An arginine, long and positively charged, sits in a loop just beyond a short strand of the target, a DUF7718 domain-containing protein from unclassified Candidatus Micrarchaeota. That strand, its neighboring loops and a helical stretch make up the site.

Target sequence: MEKKKGKIVVSDGAIIHWEKEFAGRPPKMVGFSVSLVASGLKGGPCVWRADTSHGFAHEHQEWNGLRIPLRGKDYNKLYENCLEKISENHRRYMELFKEKRQEK

The binder is a 120-residue nanobody, numbered sequentially along its chain rather than by an antibody scheme.

Starting sequence: EVQLVESGGGVVQPGGSLRLSCAASGFTSIPPDMYWYRQAAGIERELIASIFDDGETLYVDSVKGRFTISRDNSENTMYLQMNSLRAEDTGLYYCAAAELRKGGPKLVYWGQGTLVTVSS

Predicted starting complex, target first:
Amino acid sequence: MEKKKGKIVVSDGAIIHWEKEFAGRPPKMVGFSVSLVASGLKGGPCVWRADTSHGFAHEHQEWNGLRIPLRGKDYNKLYENCLEKISENHRRYMELFKEKRQEK
Amino acid sequence: EVQLVESGGGVVQPGGSLRLSCAASGFTSIPPDMYWYRQAAGIERELIASIFDDGETLYVDSVKGRFTISRDNSENTMYLQMNSLRAEDTGLYYCAAAELRKGGPKLVYWGQGTLVTVSS
């Protein structure tokens, strides 16, 4: 089993933290996590993430606490779809999180 | 207009069974991916089970082996068969659905919920 991790800068104030887990021969992705960190907000919070920690892929919307299953068995494709979703939505996700934080 | 209507909730004894229904109307993507969530008092809604457009199902560990999600596409109705019910299954049960949009599936539709109470 091999684990890899890294960061991707999405924009000013937005960073992805990712982890991937590989197993087997040839190596196949058996798990991942992707976290959108709002480095421009106080505390650098995670505002959205996706991971495979419960035996299936799911996303967490931190502004409402909702866990949503992600369809598919190909973790490489799911990982890439998560990156695309972040690329398209990170400003909106950060705004939703800010609104939740202000209500509290 | 898209509508989801849950029914079948009620009061049962521990170990009992209930079957919940979610009648769906107004969808343009049929069959959609559909979901059951539940909410106990003082807790955020939790995912329980999903059924995808190809009929594949997914369950969280706490209900595996006790709950069965299914769908009758001819009636546009999703079901949740709940067996071996426990007190901790008490809560408000919601159905939810995704609609496929140009940007991919988006979870946008919720029912009003149906109450399940498991008590002796």

All the complexes here are models, and the binding outcomes are predictions drawn from them, not measurements. The starting nanobody, which has no well-defined position on the target, is our first lead.

## Trial 1: Position 50

We begin with Ser50Met in CDR2, and predicted binding worsens. Neither version settles reliably on the target, so there are no contacts to explain the difference. Serine stays.

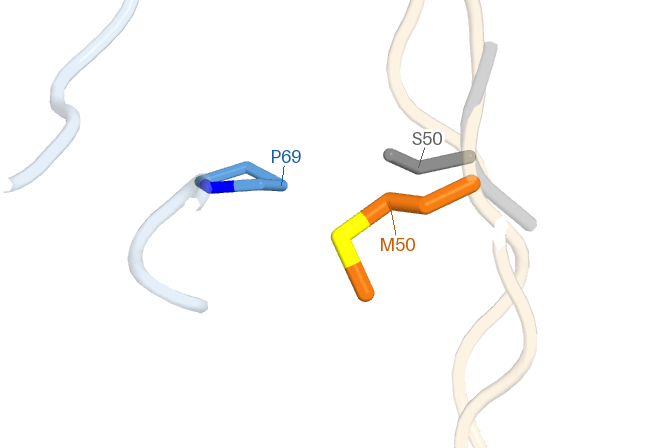
Ser50Met near target Pro69, with the old side chain gray, the new one orange and the target blue. In every panel, a dashed line is a polar contact in that particular model; some don't hold up in repeat predictions, and the text doesn't count them.

## Trial 2: Positions 58 and 103

Leu58Asn in CDR2 and Gly103Arg in CDR3 are predicted to make a far tighter binder than the current lead. A defined complex appears, with binder Asn58 resting against target Phe56 and binder Arg103 just grazing Asn89 in the target's helical stretch. With no reliable earlier arrangement for comparison, we cannot divide the credit. Both swaps are carried forward.

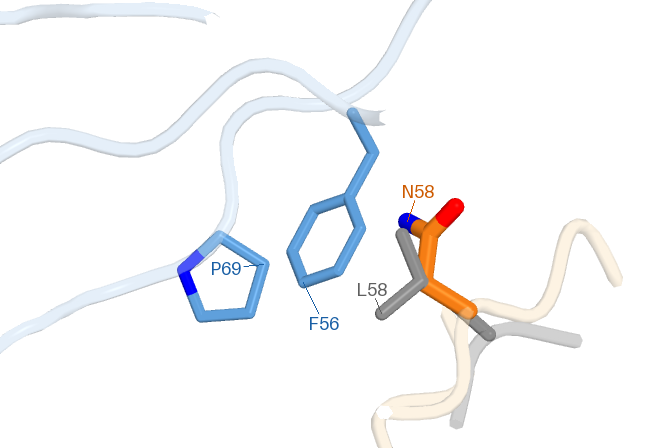
Leu58Asn with target Phe56 and Pro69.

## Trial 3: Positions 52 and 54

With Phe52Leu and Asp54Ile in CDR2, computed affinity is far lower than the current lead's. In the lead, Phe52 lies across target Pro69, Leu70 and Arg71, the loop arginine, with which binder Asp54 forms a salt bridge. The variant has no dependable placement and is dropped. Losing an aromatic face and a complementary charge together plausibly undoes this patch, though either could dominate.

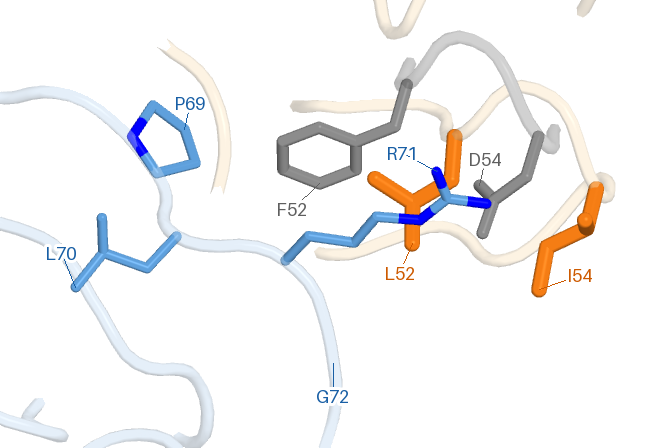
Phe52Leu and Asp54Ile with target Pro69, Leu70, Arg71 and Gly72.

## Trial 4: Positions 35 and 104

Should Tyr35Arg in CDR1 and Gly104Ala in CDR3 be made, recognition of the target is expected to stay about the same. Arginine leans on target Pro69 as tyrosine did, while alanine loses glycine's backbone hydrogen bond to target Asn89. CDR3 also lets go of target Gln61, Trp63 and Leu96, but the framework picks up target Arg67 and His54, perhaps in compensation. Neither swap is kept.

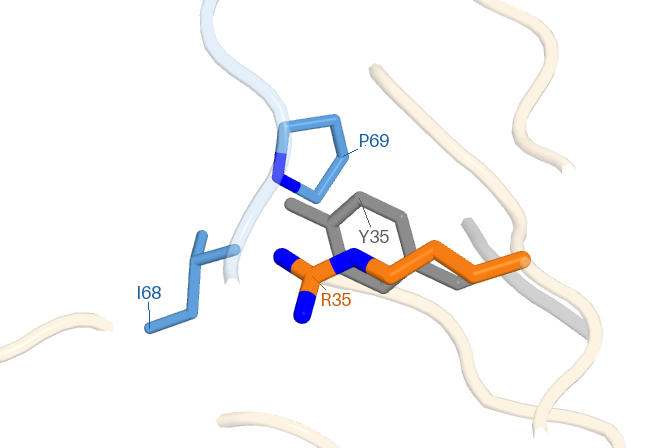
Tyr35Arg with target Ile68 and Pro69.

## Trial 5: Position 108

In the models, the Val108Ile variant binds about as strongly as the current lead. Either side chain at this CDR3 position sits against Leu66 and Ile68 on the target strand, a hydrophobic patch that seems to accept the extra carbon without rewarding it. Binder Asn58 gains a hydrogen bond to target Lys73, but the lead is unchanged.

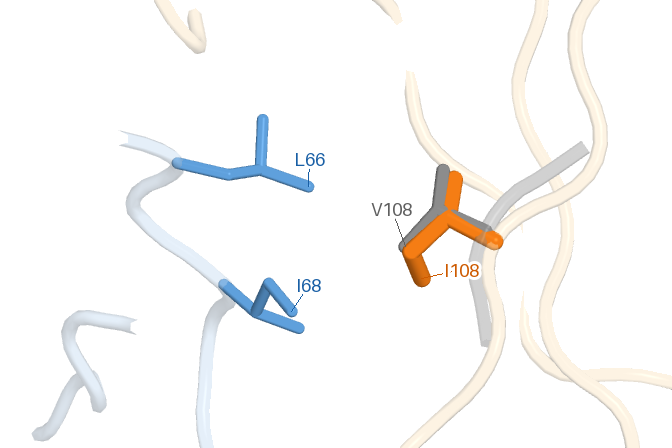
Val108Ile with target Leu66 and Ile68.

## Trial 6: Positions 58 and 106

Next come Asn58Ile and Lys106Pro, and predicted binding worsens sharply. The lead's Asn58 touches target Phe56. Its Lys106, although close to the like charge of target Lys85, lies against target Ile68 and makes a backbone hydrogen bond to target Gln61. The variant loses its defined position and is discarded. Proline restricts the backbone and lacks an amide hydrogen, which could disturb CDR3, but the isoleucine may also contribute.

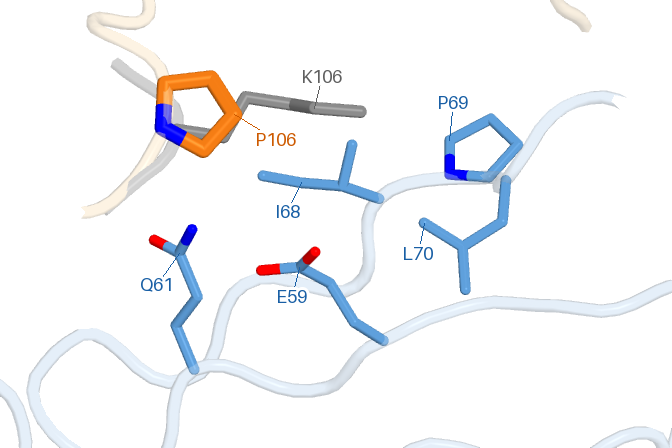
Lys106Pro with target Glu59, Gln61, Ile68, Pro69 and Leu70.

## Trial 7: Positions 59 and 108

Tyr59Val with Val108Ile is predicted to give a looser binder than the current lead. Binder Tyr59 only brushes target Phe56, and valine there finds no lasting contact, while position 108 still meets target Leu66 and Ile68. Since Val108Ile alone was neutral, suspicion falls on Tyr59Val, although so faint a contact hardly explains the cost. The pair is set aside.

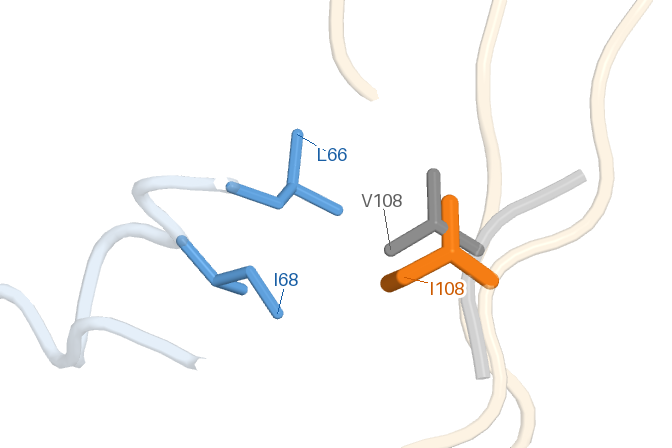
Val108Ile beside target Leu66 and Ile68.

## Trial 8: Position 50

The Ser50Leu variant's modeled affinity is far below the current lead's. The lead's small serine fits against target Pro69, whereas with leucine the nanobody no longer docks convincingly. My reading is that there is too little room for a bulky side chain, which would also fit the methionine result. Serine is retained.

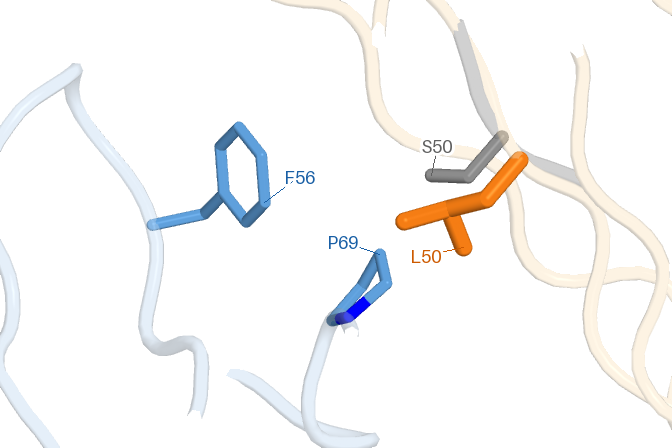
Ser50Leu with target Phe56 and Pro69.

## Trial 9: Position 52

Make the Phe52Trp swap, and recognition is predicted to deteriorate. Tryptophan still covers target Pro69, Leu70 and Arg71, but the nanobody shifts. It gains framework contacts with target Arg67 and His54 and a salt bridge from its Arg103 to target Glu84, while losing hydrogen bonds to target Gly72 and Asn89 and packing against target Trp63. The larger ring apparently fits only at the expense of other parts of the interface, so phenylalanine stays.

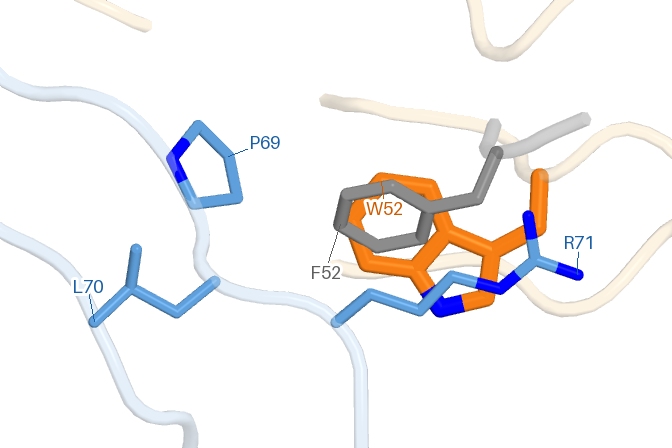
Phe52Trp with target Pro69, Leu70 and Arg71.

## Trial 10: Positions 58 and 104

The variant carrying Asn58Gln and Gly104Asp is computed to bind less strongly than the current lead. Glutamine keeps the contact with target Phe56, and aspartate trades glycine's backbone hydrogen bond to target Asn89 for packing against that residue and target Lys85. Hydrogen bonds to target Gly72 and Gln61 disappear, and binder Phe52 leaves target Leu70. These scattered losses may account for the decline, but cannot be assigned to either swap. Neither is kept.

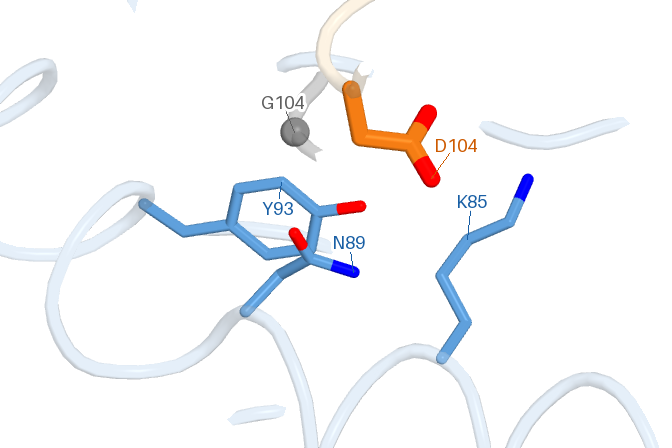
Gly104Asp with target Lys85, Asn89 and Tyr93.

## Trial 11: Positions 53 and 104

Here the swaps are Asp53Glu and Gly104Ala, and modeled binding worsens. Glutamate preserves the salt bridge to target Arg71, but alanine gives up the backbone bond to target Asn89 and merely skims target Lys85. As in the earlier trial containing Gly104Ala, CDR3 loses target Gln61, Trp63 and Leu96, hinting that glycine helps shape this loop. Binder Arg103 gains a salt bridge to target Glu88, evidently too little to compensate, and the lead stands.

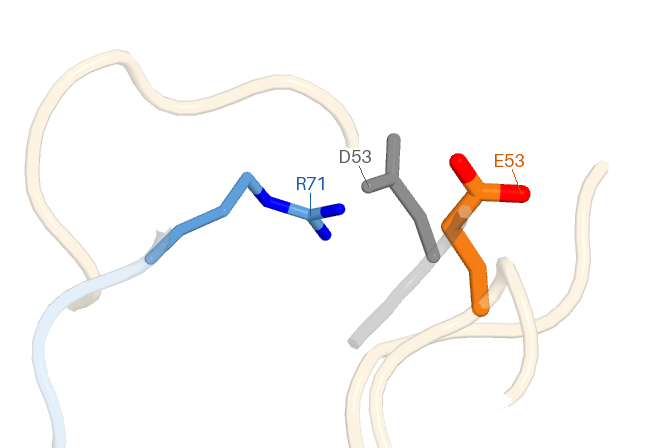
Asp53Glu with target Arg71.

## Trial 12: Positions 52 and 59

Phe52Tyr and Tyr59His are expected to make the nanobody a far looser binder than the current lead. The lead's Phe52 spans target Pro69 through Arg71 and its Tyr59 lightly touches target Phe56, whereas the variant cannot be placed with confidence. An added hydroxyl may be awkward in the packing around position 52, but the histidine's effect cannot be separated out. Both swaps are dropped.

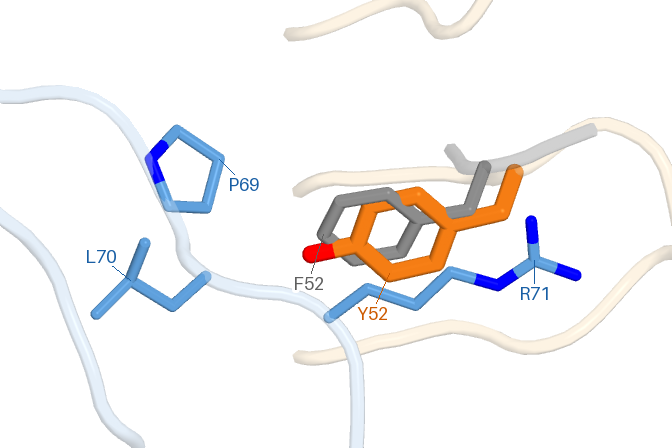
Phe52Tyr with target Pro69, Leu70 and Arg71.

## Trial 13: Positions 53 and 105

With Asp53Ser and Pro105Leu, predicted affinity falls far below the current lead's. Beforehand, binder Asp53 pairs with target Arg71, and binder Pro105 nestles against target Trp63, Tyr93 and Leu96. Afterward, no reliable complex emerges. Removing the charge, replacing a compact ring with a longer branched side chain, or both could be responsible. The lead is unchanged.

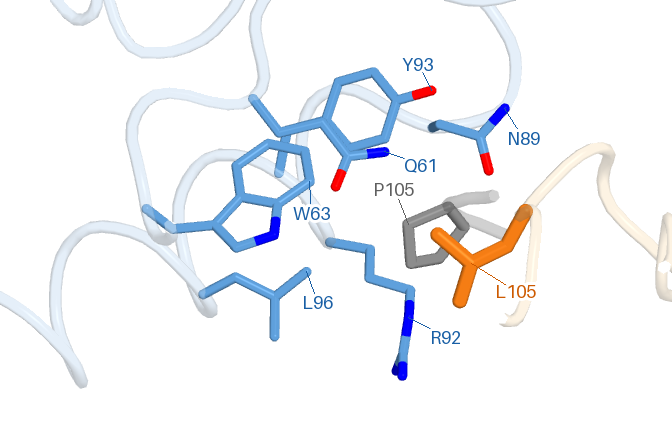
Pro105Leu with target Gln61, Trp63, Asn89, Arg92, Tyr93 and Leu96.

## Trial 14: Positions 50 and 58

Should Ser50Asp and Asn58Ser be made, modeled recognition deteriorates greatly. The new residues still touch target Pro69 and Phe56, respectively, while binder Lys106 loses target Gln61 and Ile68, along with its unfavorable proximity to target Lys85. These changes do not fully explain so large a drop. Putting a carboxylate against a nonpolar proline may be costly, though that swap is not tested alone. Neither is adopted.

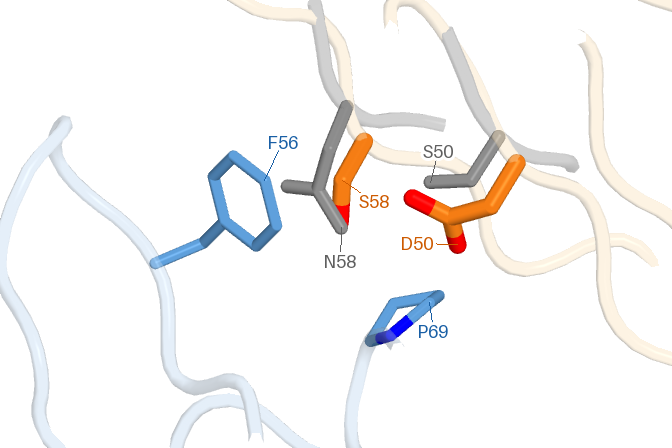
Ser50Asp and Asn58Ser with target Phe56 and Pro69.

## Trial 15: Positions 105 and 108

The variant with Pro105Asn and Val108Ile is predicted to bind far more strongly than the current lead. Where proline packed against target Trp63, Tyr93 and Leu96, asparagine hydrogen-bonds to target Asn89 and Tyr93. Binder Ile108 keeps target Ile68 but not Leu66. Binder Gly104 and Lys106 give up contacts with target Asn89, Gln61 and Ile68, while in the framework Leu47 reaches target Arg67, and Val60 and Asp61 engage target His54.

Because Val108Ile alone made little difference, Pro105Asn is the likely driver, at least alongside isoleucine. Its amide can both donate and accept hydrogen bonds, which should suit the polar side chains of the helical stretch. Both swaps enter the lead.

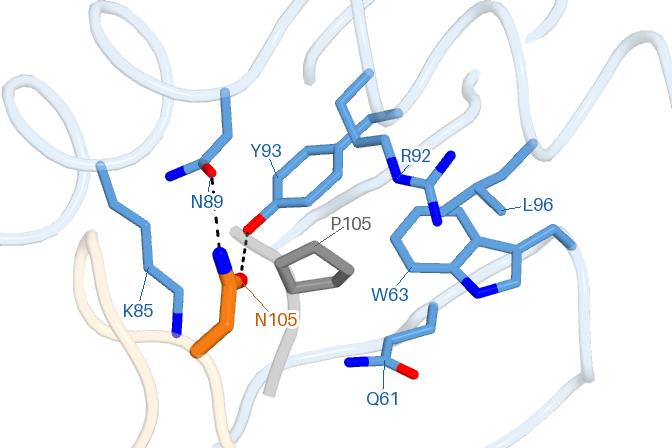
Pro105Asn with target Gln61, Trp63, Lys85, Asn89, Arg92, Tyr93 and Leu96.

## Trial 16: Position 50

The swap now is Ser50Val, and computed binding worsens. Valine touches target Pro69 as serine did, but binder Glu56 loses its hydrogen bond to the backbone of target Gly72, and binder Val60 and Asp61 release target His54. Even modest extra bulk here seems to nudge the surrounding surface away. Serine remains.

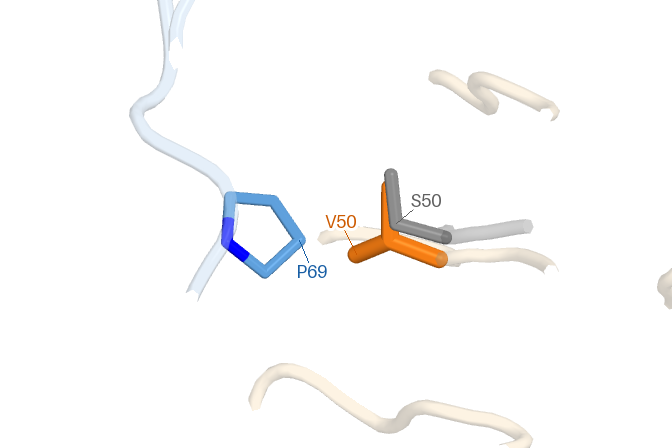
Ser50Val with target Pro69.

## Trial 17: Position 33

Asp33Glu in CDR1 is predicted to make a tighter binder than the current lead. Both acids form a salt bridge with target Arg71, but with glutamate the backbone of binder Pro32 also hydrogen-bonds to that arginine. The extra methylene may let the charges pair in a geometry that brings the backbone within reach. The swap is kept.

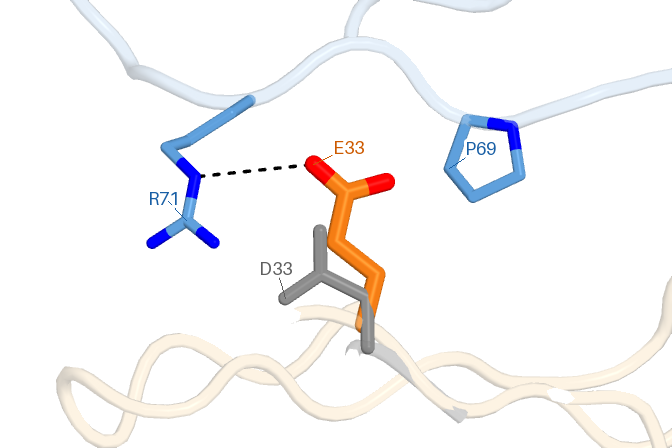
Asp33Glu with target Pro69 and Arg71.

## The resulting design

The best design overall carries Asp33Glu, Leu58Asn, Gly103Arg, Pro105Asn and Val108Ile. It has a confidently modeled interface and is predicted to bind far better than the starting nanobody.

Final sequence: EVQLVESGGGVVQPGGSLRLSCAASGFTSIPPEMYWYRQAAGIERELIASIFDDGETNYVDSVKGRFTISRDNSENTMYLQMNSLRAEDTGLYYCAAAELRKRGNKLIYWGQGTLVTVSS

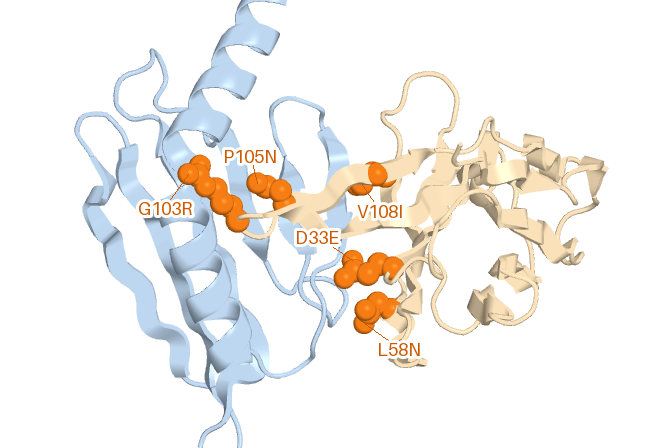
The whole final complex, with the target pale blue, the binder pale orange and the side chains that differ from the start as orange spheres.

## What this target wants

The predictions favor a binder that surrounds target Arg71 with acidic side chains, here Glu33, Asp53 and Asp54, and lays Phe52 across target Pro69 through Arg71. Glutamate is preferred to aspartate at binder position 33, a benefit not established at 53. Against target Pro69, binder position 50 does best as a small, neutral serine.

Toward the helical stretch, the models favor a hydrogen-bonding asparagine at binder position 105 for target Asn89 and Tyr93, probably with a flexible glycine at 104. Binder Asn58 and Arg103 are favored as a pair, the first ending up against target Phe56 and Lys73, the second against target Glu88 and Asn89. The target strand takes hydrophobic packing from binder Tyr35, Tyr37, Leu47, Ile108 and Trp110, with valine and isoleucine about equal at 108 where compared directly. Binder Val60, Asp61 and Lys64 hold target His54.

The predictions argue most directly against extra bulk at binder position 50 and tryptophan at 52. They also counsel against other replacements of binder Phe52 or Tyr59, removing the acids at 53 or 54, leucine at 105 and proline at 106, although those warnings rest on paired swaps.